Designing an antibody Fv against a Spongiibacter HPt domain-containing protein

The target, an HPt domain-containing protein from Spongiibacter (residues unprefixed): MYGRIFTVPNPSHQDINEELRQLQRDYIKKLPGRVTQLVEAWTSNLAQPKEETLQDIYRQAHTIAGTSGVLGIDEVSQAARAIEQVIKERESNDSLSAEETSAAQHSIDILRELSTSSEIKIREINLQRR

The starting Fv, its heavy (H:) and light (L:) chains each numbered sequentially: VH: EVQLVQSGAELKKPGESLKISCKASGYSFNHLVIVWVRQMPGEGLEWMGSIFSPFTYTRYSLSFEGRVTFSVDKSTTTAYLQWSSLKVSDSAIYYCARLLAPGPDVRILDPWGQGTLVTVSS VL: DIVMTQSPSSLSASVGDRVTITCRASQSIGNELNWYQQKPGKAPKVLIYAASSLQSGIPSRFSGSGSGSHFTLTISSLQPEDFATYYCQEDVSPLWATFGQGTKVEIK

Backbone model:
Amino acid sequence: MYGRIFTVPNPSHQDINEELRQLQRDYIKKLPGRVTQLVEAWTSNLAQPKEETLQDIYRQAHTIAGTSGVLGIDEVSQAARAIEQVIKERESNDSLSAEETSAAQHSIDILRELSTSSEIKIREINLQRR
Amino acid sequence: EVQLVQSGAELKKPGESLKISCKASGYSFNHLVIVWVRQMPGEGLEWMGSIFSPFTYTRYSLSFEGRVTFSVDKSTTTAYLQWSSLKVSDSAIYYCARLLAPGPDVRILDPWGQGTLVTVSS
Amino acid sequence: DIVMTQSPSSLSASVGDRVTITCRASQSIGNELNWYQQKPGKAPKVLIYAASSLQSGIPSRFSGSGSGSHFTLTISSLQPEDFATYYCQEDVSPLWATFGQGTKVEIK
């Protein structure tokens, strides 16, 4: 029954590592919802291509890639970065070519699968600063 | 447009290693999904696994996991299928195909490579 | 894993016959099913995607139907060049591609 006793916090390296693990757990819980939101934006773009929609997909992918990378969730970060790169490197401002669409679609599909995986890999993060 | 050209036929002995190639041409992006398919003599198509080139993300069928390795050289848009130790039972035709995703919930194997015949015998 | 089961395993037919091939999935796959044709000594080629969409360049005598777990490929009037083996393939999960065991169509 230990762990139910509320005590005054004692700051330590263990407390910092526990805060990191809590951030990782919280993010993993939210990840499916963020990916669903990205998929909805992607579906809207496929129905009505616009530069505005593509830039929104880019921003969402950029955020997922950055946050996942900082938290050591590297496969999610890499899948989101692949989406980001396809949009960034597109030839036309307001649309994607067939090949660009296929590339982004694969990355989105992989990201969806990872976001619901029971085996998300987390890299060990060194919390030591200068 | 996109073409997949596979390496030539191989005649090998059991225990030898082998690496066969699938070169994509007519597409300048390193964002391909390549699928490997085995067809044993007189038999059907058997999915071996797939590789997504941007970050070398792989899926292996349970039958092939641990038995083969997929890889990609992004600079040449070439995919590879590799065995560390061939068995006689690896004798088959091996195809590569590009997985095209023209939209959500649609994924098509098109085009296919011409196939690589691998014969493993004592 | 999704198991794809085709029937029949083989059939004999004459030029001009209507041919029907079935494919069953072990679970519902919506319309995420493709059909391929393979002639002897050749690589497969896609005929139909999304259960019923005809690939560009494929003759209109080929058609697909079905959804969920039961699918059919129909050749309305068999031609000499249609003697081949036909495969269904599911594309539900990213990077997965499970094939049926194939249906060989032979001349009677």

All structures and binding changes here are computed, and none is confirmed by measurement.

Do leucine in place of H:Phe52 and aspartate in place of H:Pro104 strengthen binding? Prediction: no, binding gets far weaker. Originally, H:Phe52 lies against the target's His106, Ser107 and Ile110, and H:Pro104 against Leu46. The variant cannot be placed reliably, so its contacts are unknown. The starting design remains the baseline.

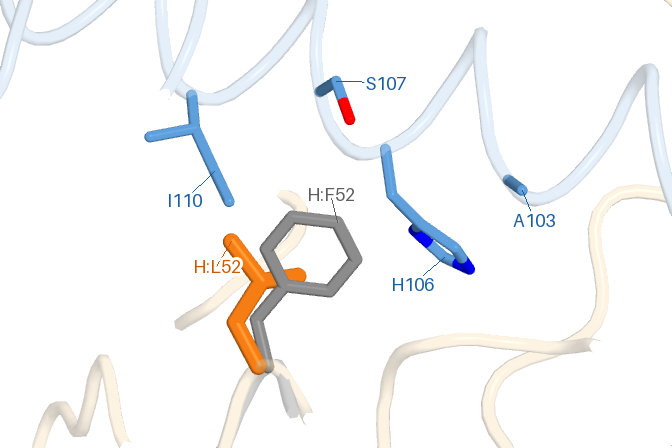
Leucine replacing H:Phe52, overlaid on the baseline pose near His106 and Ile110, with the old side chain gray, the new orange and the target blue. These views use one predicted model apiece and draw its polar contacts as dashes; some don't hold up in repeat predictions, and the text doesn't count them.

Do glycine in place of H:Phe29 and tyrosine in place of H:Leu100 weaken or strengthen binding? Prediction: neither; it holds about steady, and the baseline stays. H:29 has no stable contact either way. The tyrosine rests on Ser102, which leucine only grazes, and H:Ala101 gains a backbone hydrogen bond there. Losses elsewhere, including H:Tyr27's hold on Glu99, may offset this.

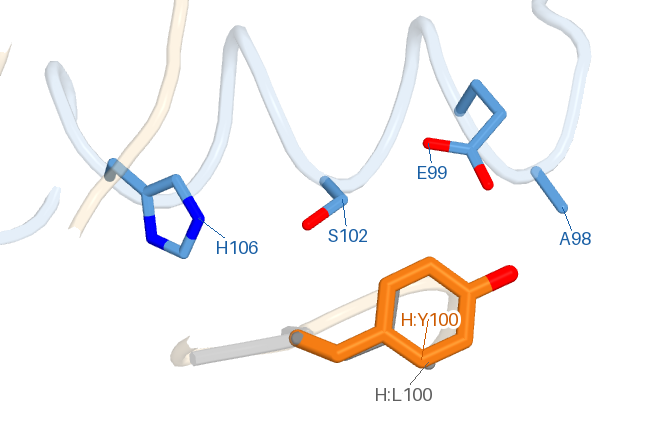
Tyrosine replacing H:Leu100, near Glu99, Ser102 and His106.

Would phenylalanine in place of H:Val33 and alanine in place of H:Pro104 hurt binding? Prediction: yes, they hurt. Phenylalanine keeps valine's contact with His106, but alanine hardly reaches Leu46, and H:Arg107 ends up near the like-charged Arg112. Poorer packing and repulsion could both contribute.

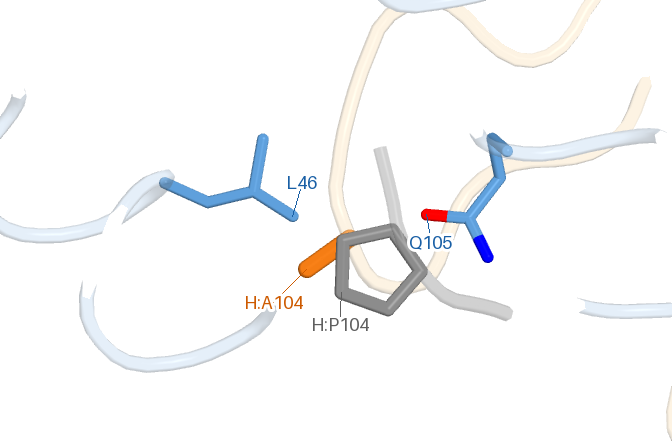
Alanine replacing H:Pro104, near Leu46 and Gln105.

Would leucine in place of H:Phe29 and aspartate in place of H:Tyr57 be a step backward? Prediction: yes, binding worsens sharply. H:29 still makes no stable contact. H:Tyr57 covers Glu75, Ile110 and Leu114, whereas aspartate reaches only Ile110. A short, negative side chain probably suits this hydrophobic and acidic patch poorly.

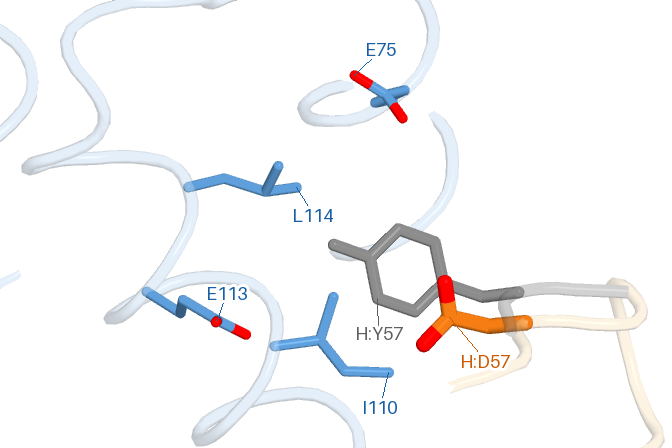
Aspartate replacing H:Tyr57, near Glu75, Ile110 and Leu114.

With tryptophan in place of H:Tyr57 and isoleucine in place of L:Leu95, is the design better, worse or tied? Prediction: worse. Tryptophan keeps Ile110 and hydrogen-bonds to Glu75 but loses Leu114, while L:95 shifts from Ile110 to Glu113. The new bond may not repay the lost hydrophobic contact.

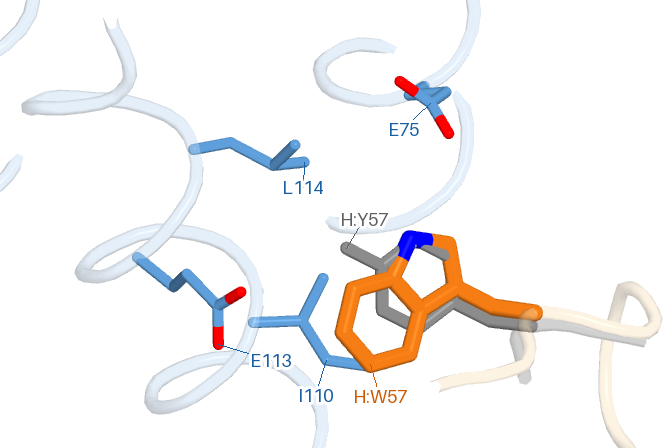
Tryptophan replacing H:Tyr57, near Glu75, Ile110 and Leu114.

Do threonine in place of H:Asn30 and tyrosine in place of H:Phe52 strengthen binding? Prediction: no, it stays about the same, so neither is kept. H:30 remains unengaged. Tyrosine preserves the ring's packing and adds hydrogen bonds to Ser107 and Ala103's backbone, while H:Tyr27 loses its bond to Glu99. Stripping water from the hydroxyl may also cancel some gain.

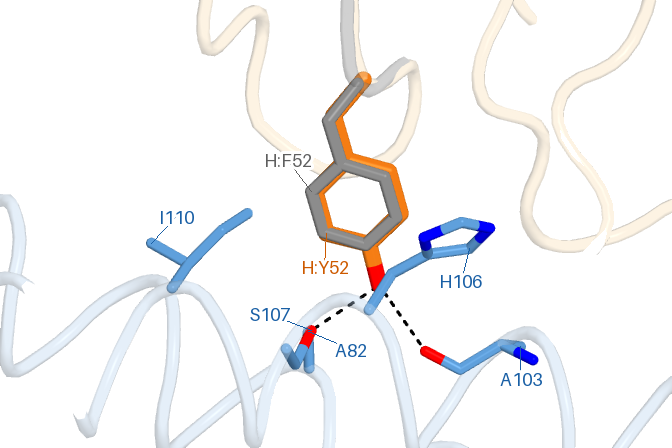
Tyrosine replacing H:Phe52, near Ala103, His106 and Ser107.

Do tyrosine in place of H:His31 and arginine in place of L:Ser93 weaken or strengthen binding? Prediction: they strengthen it, and both enter the baseline. Tyrosine retains histidine's contacts with Val86 and Ala103 and hydrogen-bonds to Glu89. Arginine forms a salt bridge with Glu113, where serine has no partner. Either could explain the gain, which comes despite H:Tyr57 leaving Leu114.

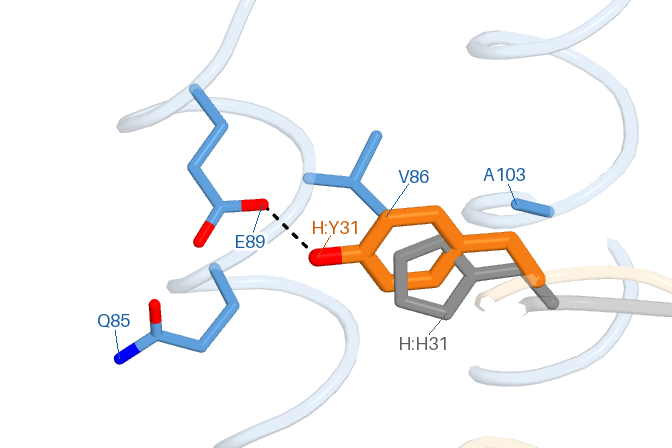
Tyrosine replacing H:His31, near Val86, Glu89 and Ala103.

Would leucine in place of H:Val33 and glutamine in place of H:Leu100 hurt binding? Prediction: no, likely no real effect. H:33 still meets His106, and glutamine skims Ser102 and His106 just as H:Leu100 does. The baseline stands.

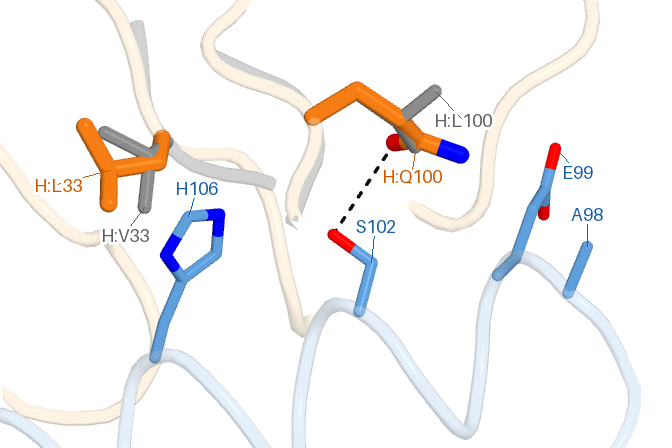
Leucine replacing H:Val33 and glutamine replacing H:Leu100, near Ser102 and His106.

Would histidine in place of H:Leu32 and serine in place of H:Pro104 be a step backward? Prediction: yes, binding worsens. Neither residue at H:32 engages the target. Serine's backbone hydrogen-bonds to Gln105, but proline's packing against Leu46 and Gln105 disappears, and L:Leu95 leaves Ile110. A polar bond again seems a poor trade for nonpolar contact.

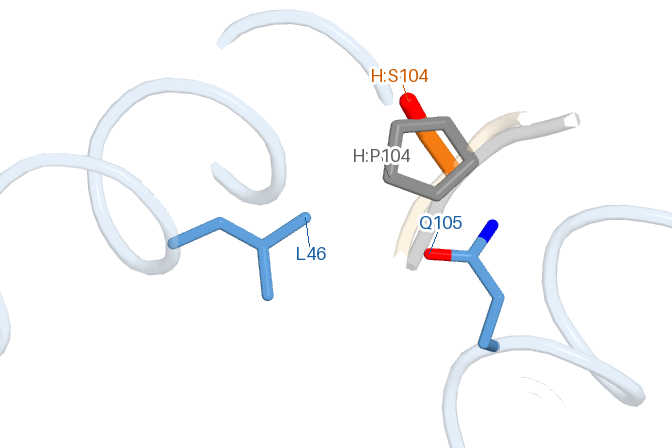
Serine replacing H:Pro104, near Leu46 and Gln105.

With alanine in place of H:Pro54 and phenylalanine in place of H:Leu100, is the design better, worse or tied? Prediction: better, and both substitutions carry forward. Alanine newly brushes Ala82, and neighbouring H:Phe55 gains Ile110. H:Phe100 settles against Ala98 and Ser102, plausibly filling space that leucine leaves open, though this round cannot separate the two effects.

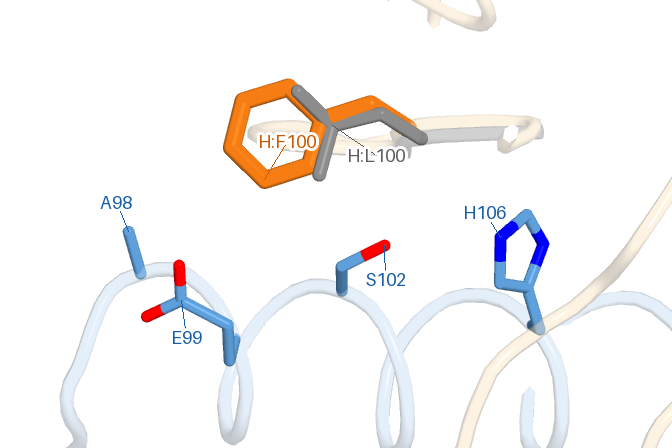
Phenylalanine replacing H:Leu100, near Ala98 and Ser102.

Do valine in place of H:Phe29 and histidine in place of H:Pro104 strengthen binding? Prediction: no, it is about the same, and the baseline holds. In this baseline H:Phe29 does touch Val86, Glu99, Glu100 and Ala103. Valine keeps both glutamates and bonds to Glu99 through its own backbone. Histidine preserves the Leu46 contact, perhaps explaining why it is tolerated.

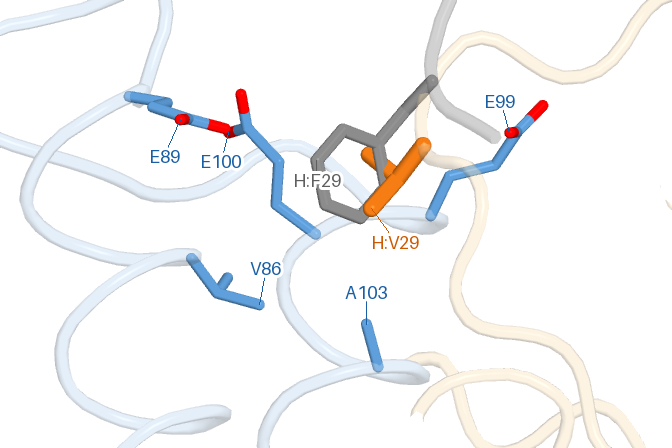
Valine replacing H:Phe29, near Val86, Glu99 and Glu100.

Do arginine in place of H:Tyr31 and threonine in place of H:Pro102 weaken or strengthen binding? Prediction: neither; it is roughly level, leaving the baseline unchanged. Arginine exchanges packing against Val86 and Ala103 for a salt bridge with Glu89. Threonine loses proline's faint touch on Thr101, and H:Pro104 slips off Leu46. The charge pair may compensate for these losses.

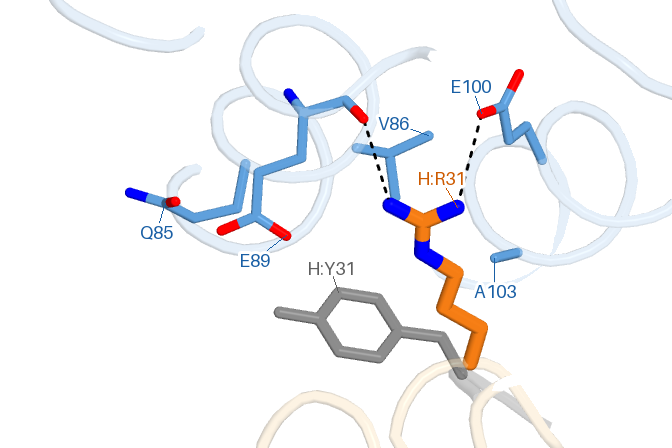
Arginine replacing H:Tyr31, near Val86, Glu89 and Ala103.

Would valine in place of H:Ser53 and asparagine in place of L:Asp91 hurt binding? Prediction: no, they should actually help, and both join the baseline. Neither position has a stable target contact before or after, so direct contacts do not explain this. H:Tyr31 gains Glu99 and Glu100, and H:Arg107 gains Gln105, suggesting that the loops adjust.

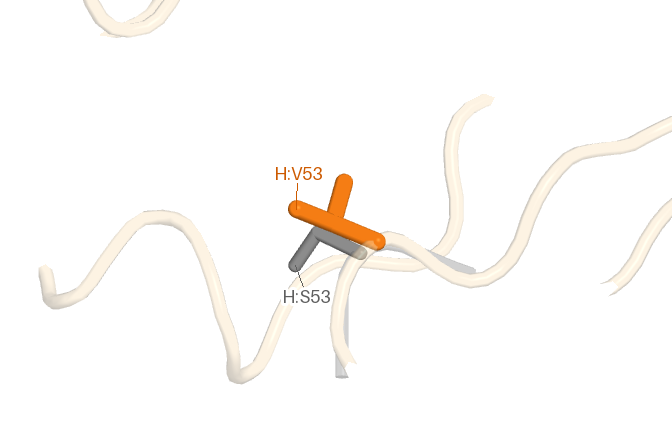
Valine replacing H:Ser53, with no target residue near enough to draw.

Would valine in place of H:Tyr31 and tyrosine in place of H:Arg59 be a step backward? Prediction: yes, a large one. H:Tyr31 spans Val86, Glu99, Glu100 and Ala103, while valine reaches only Ala103. At H:59, the salt bridge to Glu113 vanishes with nothing in return. Both losses probably matter.

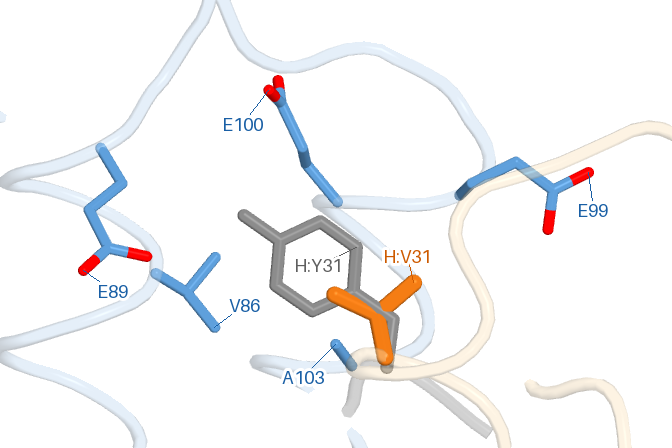
Valine replacing H:Tyr31, near Val86, Glu100 and Ala103.

With aspartate in place of H:Tyr27 and proline in place of H:Phe100, is the design better, worse or tied? Prediction: far worse. In the baseline both rings touch Glu99, and H:Phe100 also covers Ala98 and Ser102. No dependable arrangement emerges for the variant. Conceivably, aspartate repels Glu99 and proline distorts the loop.

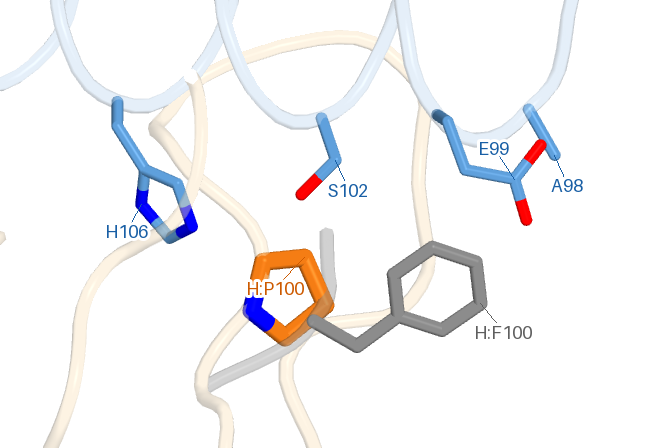
Proline replacing H:Phe100, overlaid on the baseline pose near Ala98, Glu99 and Ser102.

Do leucine in place of H:Tyr31 and asparagine in place of L:Pro94 strengthen binding? Prediction: no, binding gets weaker. Leucine, like valine, retains only Ala103. Asparagine keeps proline's contacts with Asp109 and Ile110 and hydrogen-bonds to Glu113, but L:Leu95 loses Ile110. Reduced packing is a likely cause.

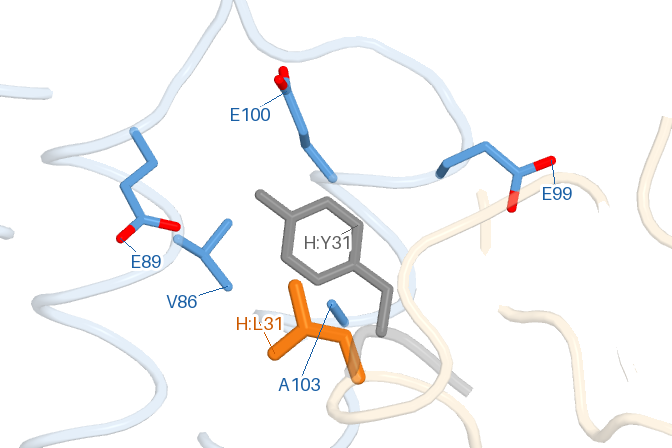
Leucine replacing H:Tyr31, near Val86, Glu99 and Ala103.

The best design comes from round thirteen and is predicted to bind far better than the start. It carries H:Tyr31, H:Val53, H:Ala54, H:Phe100, L:Asn91 and L:Arg93: VH: EVQLVQSGAELKKPGESLKISCKASGYSFNYLVIVWVRQMPGEGLEWMGSIFVAFTYTRYSLSFEGRVTFSVDKSTTTAYLQWSSLKVSDSAIYYCARLFAPGPDVRILDPWGQGTLVTVSS VL: DIVMTQSPSSLSASVGDRVTITCRASQSIGNELNWYQQKPGKAPKVLIYAASSLQSGIPSRFSGSGSGSHFTLTISSLQPEDFATYYCQENVRPLWATFGQGTKVEIK

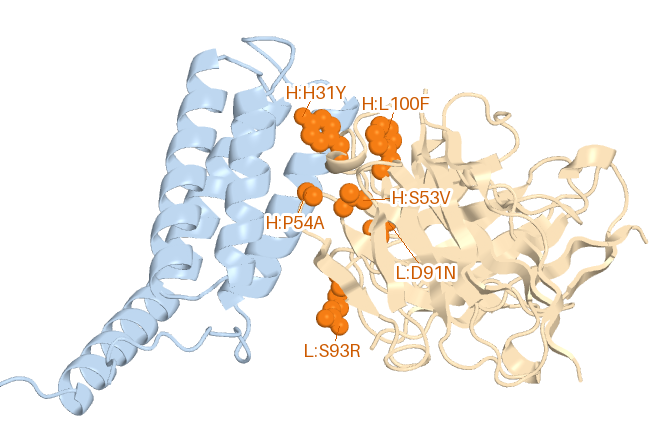
The final complex, target pale blue and binder pale orange, with side chains that differ from the start as orange spheres.

So what does this target want? Because substitutions come in pairs, single-position preferences are inferences. The predictions favor aromatic rings against its helices: H:Tyr31 over Val86 and Ala103, H:Phe52 over His106 and Ile110, H:Tyr57 between Glu75 and Ile110, and H:Phe100 over Ala98 and Ser102. Arginine at H:31 and tyrosine at H:52 appear tolerated. Further packing comes from H:Phe55 on Ala79, L:Leu95 on Ile110, and proline or histidine at H:104 on Leu46.

They also favor arginines facing the target's acids, with H:Arg59 and L:Arg93 at Glu113. H:Arg98 at Glu99 and H:Arg107 at Asp109 fit that pattern, though neither is varied. They disfavor aspartate near those acidic patches, aliphatic replacements for the contacting rings, small side chains at H:104, and hydrogen bonds bought at the cost of hydrophobic packing.